Engineer: Which surface of the gammaproteobacterial endoribonuclease YbeY does this 64-residue minibinder cover?

Target: MEVQRAVAGPALHPPLSDERLRAWALAALAGRRRRAELTLRLVDEPEMVRLNAAFRGRQGPTNVLAFPFEPGLPPGVPMDPPLLGDVVLCLPVALREAWALGRAPHFHLAHLVVHGVLHLLGHDHHEEAEARRMEAAEAQVLQGLGFPHPYGGGAEEQAGAEAGEEAGAGRPAGRGGEARGGSA

Starting binder: MTQREALLIVLEKKIKKLESLKRELKEAGFDEDSEEYINVSNEIIKAKVKLDIHIRYVRRVMSQ

Backbone model:
Amino acid sequence: MEVQRAVAGPALHPPLSDERLRAWALAALAGRRRRAELTLRLVDEPEMVRLNAAFRGRQGPTNVLAFPFEPGLPPGVPMDPPLLGDVVLCLPVALREAWALGRAPHFHLAHLVVHGVLHLLGHDHHEEAEARRMEAAEAQVLQGLGFPHPYGGGAEEQAGAEAGEEAGAGRPAGRGGEARGGSA
Amino acid sequence: MTQREALLIVLEKKIKKLESLKRELKEAGFDEDSEEYINVSNEIIKAKVKLDIHIRYVRRVMSQ
């Protein structure tokens, strides 16, 4: 897994190391894909504003986008491990959301990384049943990392900004999870 | 050749075709506010972002 830092972000304690970011992405892959390659790119707000406009047709930034790998490589190119795609996380937006939600920064960042990776694995939340399956997978991964349940004890009404974005390089699905601390 | 190196080639060709299409739209009288021009411009931005991501990986690996 490749980590790219296009933002200088504030110092966090403990540090937001590449190793920590890789561990979160690996946890999302565990039990779902044994071998995969992906990129996690941390960006500033101006870059995310451009990407959100280009990929989703929306003004302003968002917290995370996922770009699935598009088929079309020449024949004979080795696909092992398969490249799943790219996750682009806006660090300033994510940190403001963590503050607004009263979440520890590492918990919120891990949630967004896991969310983005699950999108690359083909998880979706366009439909309610798909959303519940994706939320259950997110919770399983995050709790396995030692974080709280991301949707709290009262999963249906918890407040929060519109978090994760189905960013499959395209259309926002609209969510706000009723379980996501839904004050968005 | 790796997946990321192959993807660089594909993305460079895609960007070249999209830049050509953008030029053709301008010559055909589409302005920068037209949906057609905006859509092509957005596809160029998307492809350039992916290209930048994979160039950075390849350069990092080659510098080791």
């Amino acid at each position: 897994m490749e980590v790219q830092r296009a933002v200088a972000g504030p110092a966090l304690h403990p540090p937001l190391s590449d190793e920590r970011l890789r561990a979160w992405a690996l946890a999302a892959l565990a039990g779902r894909r044994r071998r995969a390659e992906l990129t996690l790119r941390l960006v500033d707000e101006p870059e995310m504003v451009r990407l959100n406009a280009a990929f989703r047709g929306r003004q302003g930034p968002t917290n995370v986008l996922a770009f699935p790998f598009e088929p079309g490589l020449p024949p004979g190119v080795p696909m092992d491990p398969p490249l799943l795609g790219d996750v682009v996380l806006c660090l300033p937006v994510a940190l403001r959301e963590a503050w607004a939600l009263g979440r520890a920064p590492h918990f919120h960042l891990a949630h967004l990384v896991v969310h983005g990776v699950l999108h690359l694995l083909g998880h979706d939340h366009h439909e309610e049943a798909e959303a519940r399956r994706m939320e259950a997978a997110e919770a399983q991964v995050l709790q396995g990392l030692g974080f709280p349940h991301p949707y709290g004890g009262g999963a249906e009404e918890q407040a929060g900004a519109e978090a994760g974005e189905e960013a499959g390089a395209g259309r926002p699905a609209g969510r706000g999870g009723e379980a996501r601390g839904g004050s968005a | 050749m790796t997946q990321r190196e192959a993807l660089l080639i594909v993305l460079e060709k895609k960007i070249k075709k999209l830049e050509s299409l953008k030029r053709e739209l301008k010559e055909a009288g589409f302005d920068e506010d037209s949906e057609e021009y905006i859509n092509v411009s957005n596809e160029i931005i998307k492809a350039k972002v992916k290209l930048d991501i994979h160039i950075r990986y390849v350069r990092r690996v080659m510098s080791q």

Analyst: Binder helix 1 lies against target loops around Phe69, Leu73 and Met79. Helix 2 runs from a target helix bearing Leu51, Ala54 and Phe55 across strands carrying Glu2, Gln4, Arg41 and Asp86. All structures and binding outcomes here are computed, not measured.

Engineer: What is the predicted binding consequence of the binder substitution Leu8→Val?

Analyst: Improvement. Neither side chain at this helix 1 position holds a target contact. Binder Val49 newly meets target Phe55, so the effect may be indirect. This mutant becomes the current lead.

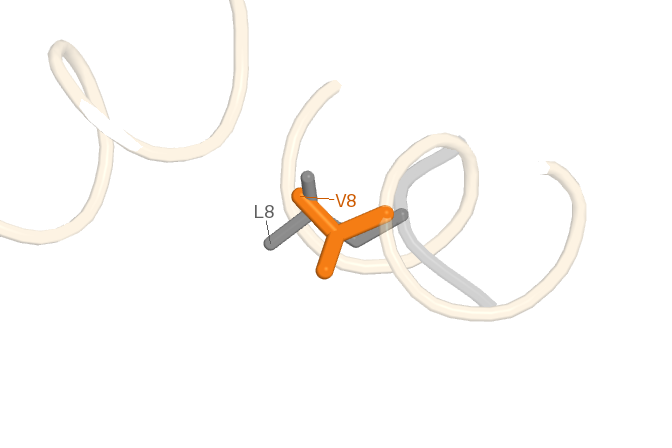
Leu8→Val, with no target residue near enough to draw; close-ups show old side chains in gray, new ones in orange and target residues in blue. Throughout, dashed lines are the polar contacts of just the one model drawn; the text counts only contacts that most of the models share.

Engineer: Is modelled binding tighter or looser after Lys50→Ser?

Analyst: Much looser. From helix 2, lysine lies against target Phe55 and forms a salt bridge with Glu70. Serine keeps neither interaction, presumably lacking the reach and charge.

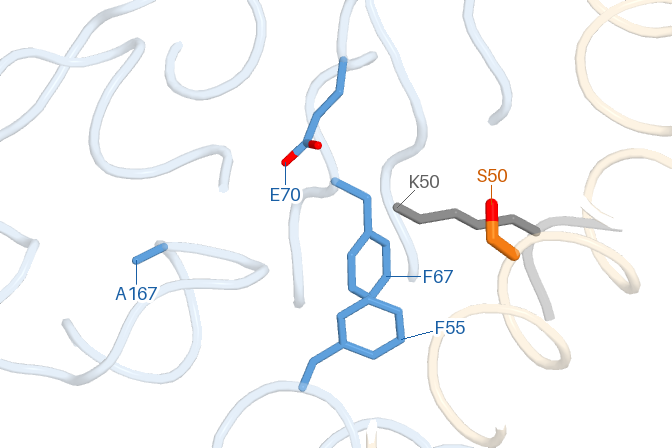
Lys50→Ser with target Phe55, Phe67 and Glu70.

Engineer: Would I regret ordering Leu11→Tyr?

Analyst: No, predicted binding improves, and it is carried forward. Neither residue at this helix 1 site engages the target. Elsewhere, binder Gln3 trades a hydrogen bond to target Leu83's backbone for one to Asp80's, while binder Lys50 leaves Phe55. These shifts don't clearly explain the gain.

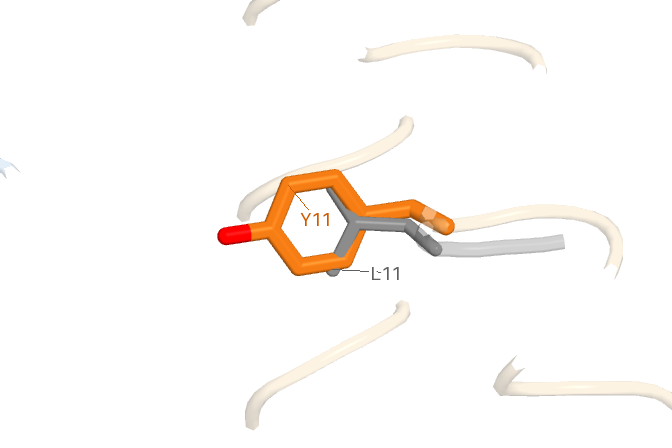
Leu11→Tyr, with no target residue near enough to draw.

Engineer: How does Gln3→Leu + Ala6→Leu + Leu7→Lys + Ile45→Leu affect the computed favourability of binding?

Analyst: It falls sharply, with no reliable binding pose. In the current lead, Gln3 hydrogen-bonds to the backbone of target Asp80 and Pro81, which leucine's side chain cannot do. Leu7 rests on target Phe69 and Leu73, an awkward place for a charge. Ala6 and Ile45 also contact the target, so blame can't be assigned.

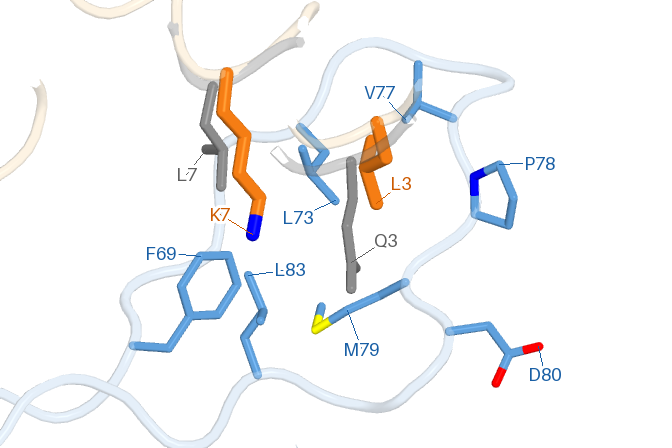
Gln3→Leu and Leu7→Lys laid onto the earlier pose, with target Phe69, Leu73, Met79 and Asp80.

Engineer: What's the short verdict on Gln3→Val + Ile45→Val + Ile53→Gln + Arg56→His?

Analyst: A steep predicted decline, with no trustworthy placement. Gln3 again loses its amide. On helix 2, Ile45 had met target Arg50 and Ala54, Ile53 had covered Thr39, Arg41 and Asp86, and Arg56 had bonded to Arg5's backbone. Any of these substitutions could contribute.

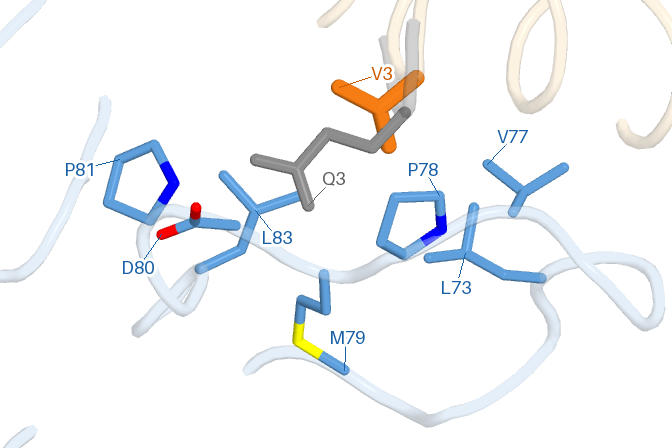
Gln3→Val laid onto the earlier pose, with target Leu73, Met79, Asp80 and Pro81.

Engineer: Tighter or looser with Phe30→Val + Asp33→Lys + Val49→Leu + Asp52→Glu?

Analyst: Tighter, by prediction, and all four join the current lead. Loop positions 30 and 33 stay off the target. On helix 2, Leu49 keeps target Leu51 and Phe55 and also reaches Phe67, while Glu52 only grazes Gln4 and Arg41, losing aspartate's salt bridge to Arg41. Better hydrophobic filling is plausible, but no substitution is isolated.

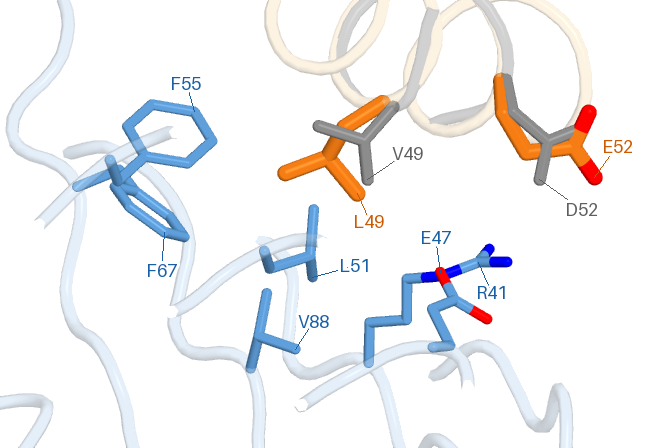
Val49→Leu and Asp52→Glu with target Arg41, Leu51, Phe55 and Phe67.

Engineer: Is Lys46→Ile an order I'd regret?

Analyst: No, modelled binding improves, so it stays. Isoleucine keeps this helix 2 position's contacts with target Ala54 and Phe55 and adds Phe67, although binder Leu49 loses Phe55. A branched hydrocarbon probably suits this greasy patch better than a flexible, charged chain.

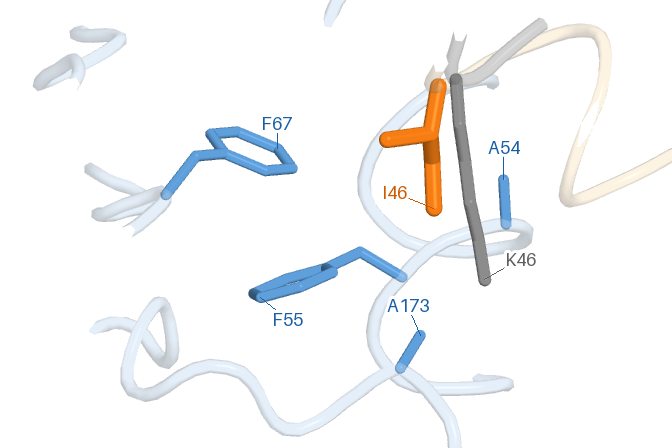
Lys46→Ile with target Ala54, Phe55 and Phe67.

Engineer: What happens to binding favourability with Gln3→Asn + Ile46→Tyr + Tyr57→Phe + Arg60→Phe?

Analyst: It drops heavily in the prediction, and the pose becomes uncertain. Asparagine may be too short for Gln3's backbone bonds, and tyrosine too bulky for Ile46's patch. The phenylalanines remove a hydroxyl and a positive charge beside target Glu2. Their effects can't be separated.

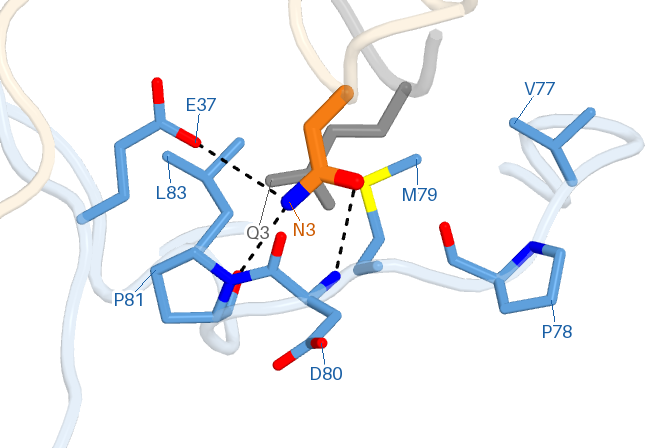
Gln3→Asn with target Met79, Asp80, Pro81 and Leu83.

Engineer: A verdict on the predicted effect of Leu7→Met?

Analyst: Negligible. Both side chains reach from helix 1 to target Phe69 and Leu73, suggesting either hydrophobe serves. The current lead keeps leucine.

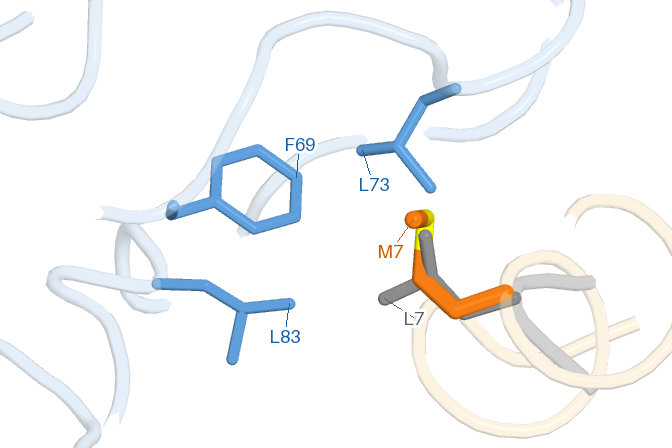
Leu7→Met with target Phe69, Leu73 and Leu83.

Engineer: Does Tyr57→Asp tighten or loosen binding?

Analyst: It loosens modelled binding greatly. Tyrosine, late in helix 2, leans on target Glu2. Aspartate still touches it but brings negative charge near both Glu2 and Glu37, so repulsion is a likely cause.

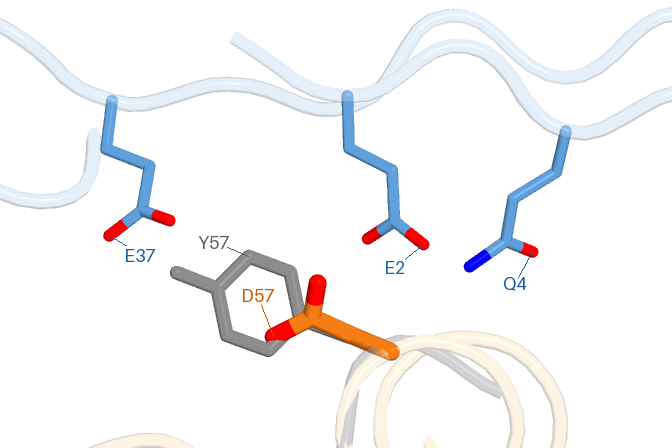
Tyr57→Asp with target Glu2, Gln4 and Glu37.

Engineer: Would I be sorry to order Val10→Ile + Ile46→Arg + Leu49→Val + Ile53→Met?

Analyst: Probably; predicted binding is far worse, without a dependable pose. Arginine puts charge back by target Phe55, and valine shortens the side chain that reached Phe67. Val10's contact with target Pro74 and Ile53's fit on the strands may also suffer. No single cause is established.

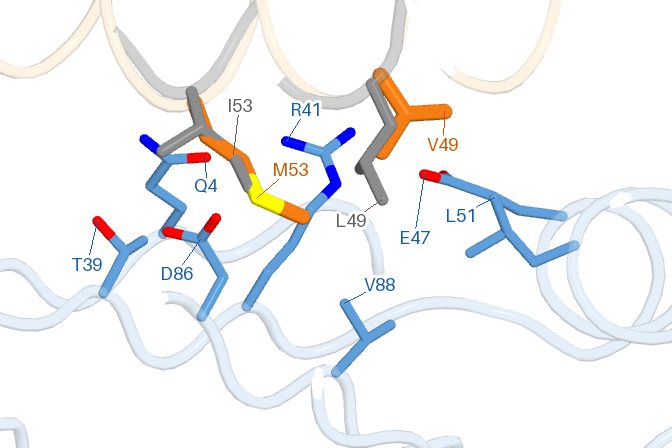
Ile53→Met and Leu49→Val with target Thr39, Arg41, Leu51 and Asp86.

Engineer: How does computed favourability respond to Arg60→Met?

Analyst: It goes down. Near the end of helix 2, methionine still lies against target Glu2 but cannot form arginine's salt bridge with it. Contact alone appears insufficient.

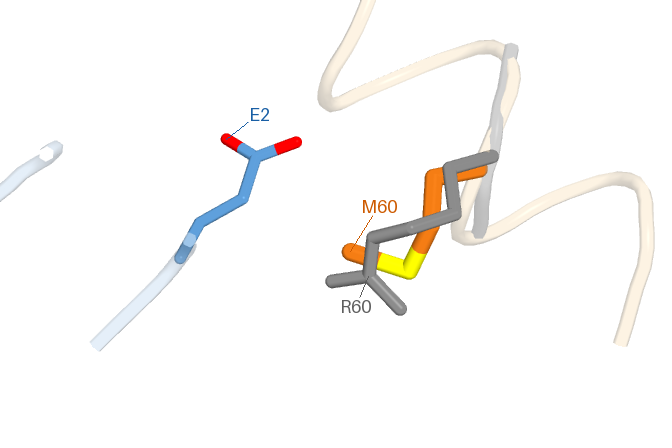
Arg60→Met with target Glu2.

Engineer: Can you sum up Asn42→Val + Lys50→Asn + Glu52→Asp + Tyr57→His?

Analyst: A large predicted decline, leaving no credible pose. Lys50, which now pairs with target Asp86, loses its charge, echoing the serine mutant. But Asn42 at target Ala54, Glu52 near Arg41 and Tyr57 at Glu2 change too, so that explanation is tentative.

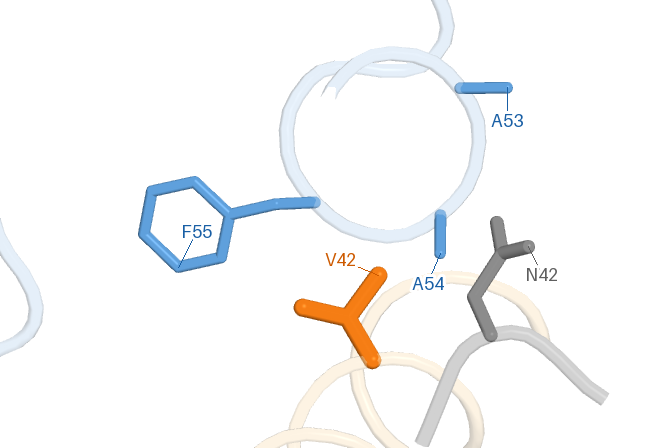
Asn42→Val with target Ala53, Ala54 and Phe55.

Engineer: Tighter or looser after Ala6→Leu alone?

Analyst: Neither, really, in the model, so alanine stays. On helix 1, leucine keeps target Pro74 but loses Val77. Binder Leu7 and Val10 gain loop contacts, while binder Arg4 loses its salt bridge to Glu37, perhaps cancelling out. This substitution alone is unlikely to explain its earlier combination's decline.

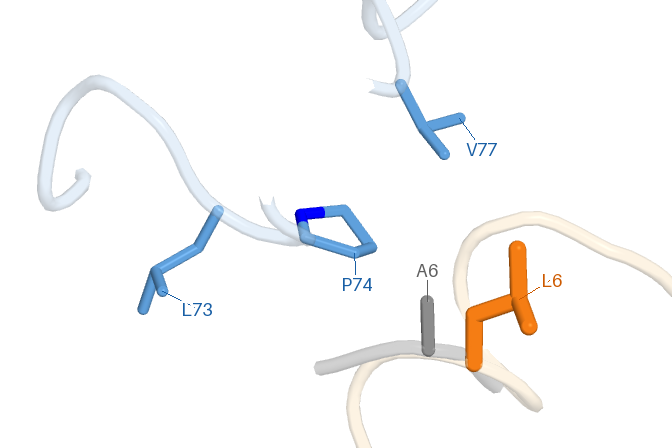
Ala6→Leu with target Leu73, Pro74 and Val77.

Engineer: Any regrets if I order Arg56→Ser?

Analyst: Not really; predicted binding is about unchanged, and the current lead stands. From helix 2, arginine contacts target Gln4 and bonds to Arg5's backbone, but sits near the like-charged Arg41. Serine merely brushes Gln4, so relieved repulsion may offset the lost contacts.

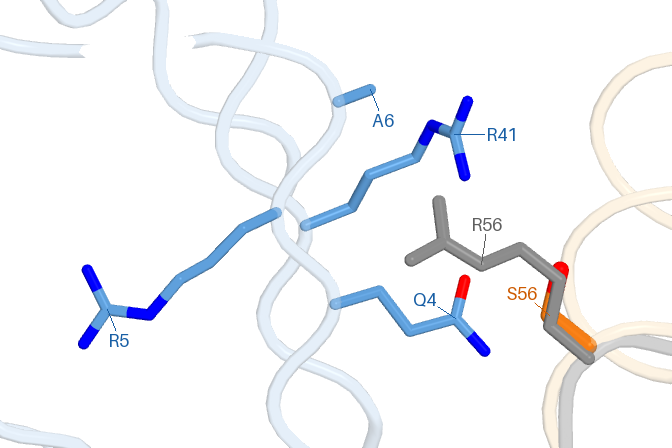
Arg56→Ser with target Gln4, Arg5 and Arg41.

Engineer: And how does Arg60→Ala affect favourability?

Analyst: It is predicted to fall. Alanine hardly reaches target Glu2, and a new hydrogen bond from binder Tyr57 to Glu37 doesn't compensate. As with methionine, the missing salt bridge is the likely reason.

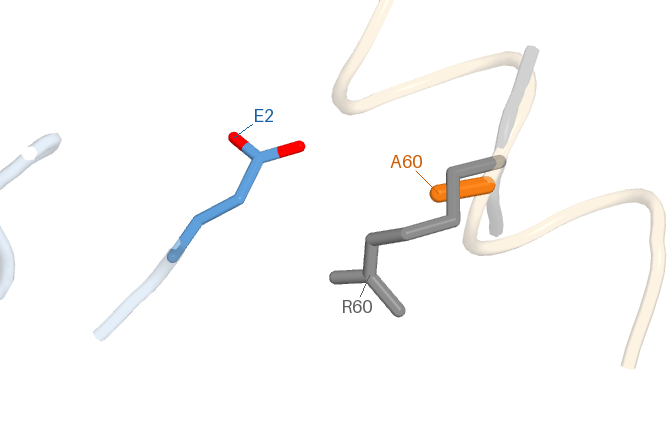
Arg60→Ala with target Glu2.

Engineer: Which design comes out best?

Analyst: The one carrying Leu8→Val + Leu11→Tyr + Phe30→Val + Asp33→Lys + Lys46→Ile + Val49→Leu + Asp52→Glu. Its predicted binding is far better than the start's, with a confidently modelled interface.

Final binder: MTQREALVIVYEKKIKKLESLKRELKEAGVDEKSEEYINVSNEIIIAKLKLEIHIRYVRRVMSQ

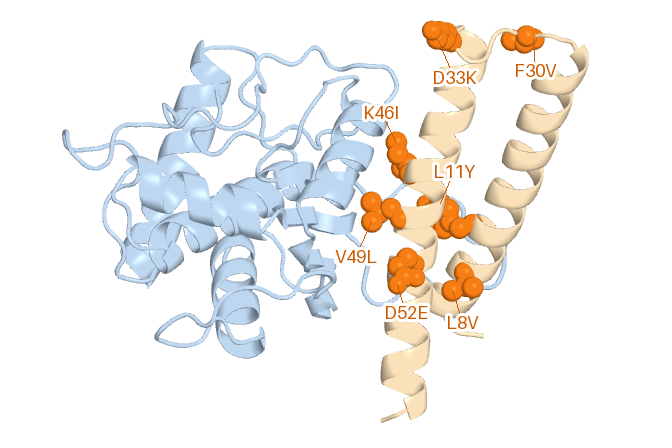
The final complex, with the target pale blue, the binder pale orange and side chains that differ from the start as orange spheres.

Engineer: So what does this target want from a binder?

Analyst: The predictions favour aliphatic side chains at binder positions 46 and 49, covering target Leu51, Phe55 and Phe67, and leucine or methionine at 7, against Phe69 and Leu73. They favour long, positive side chains at 50 and 60, facing target Asp86 and Glu2, and tyrosine at 57. Gln3's backbone bonds and Ile53's fit on the strands look worth keeping, though both change only in combinations. Positions 6 and 56 tolerate the substitutions tried, and Val8 and Tyr11 appear to help indirectly. Avoid an acid at 57, removing the charge at 50 or 60, and replacing several interface residues at once, which repeatedly costs the predicted pose.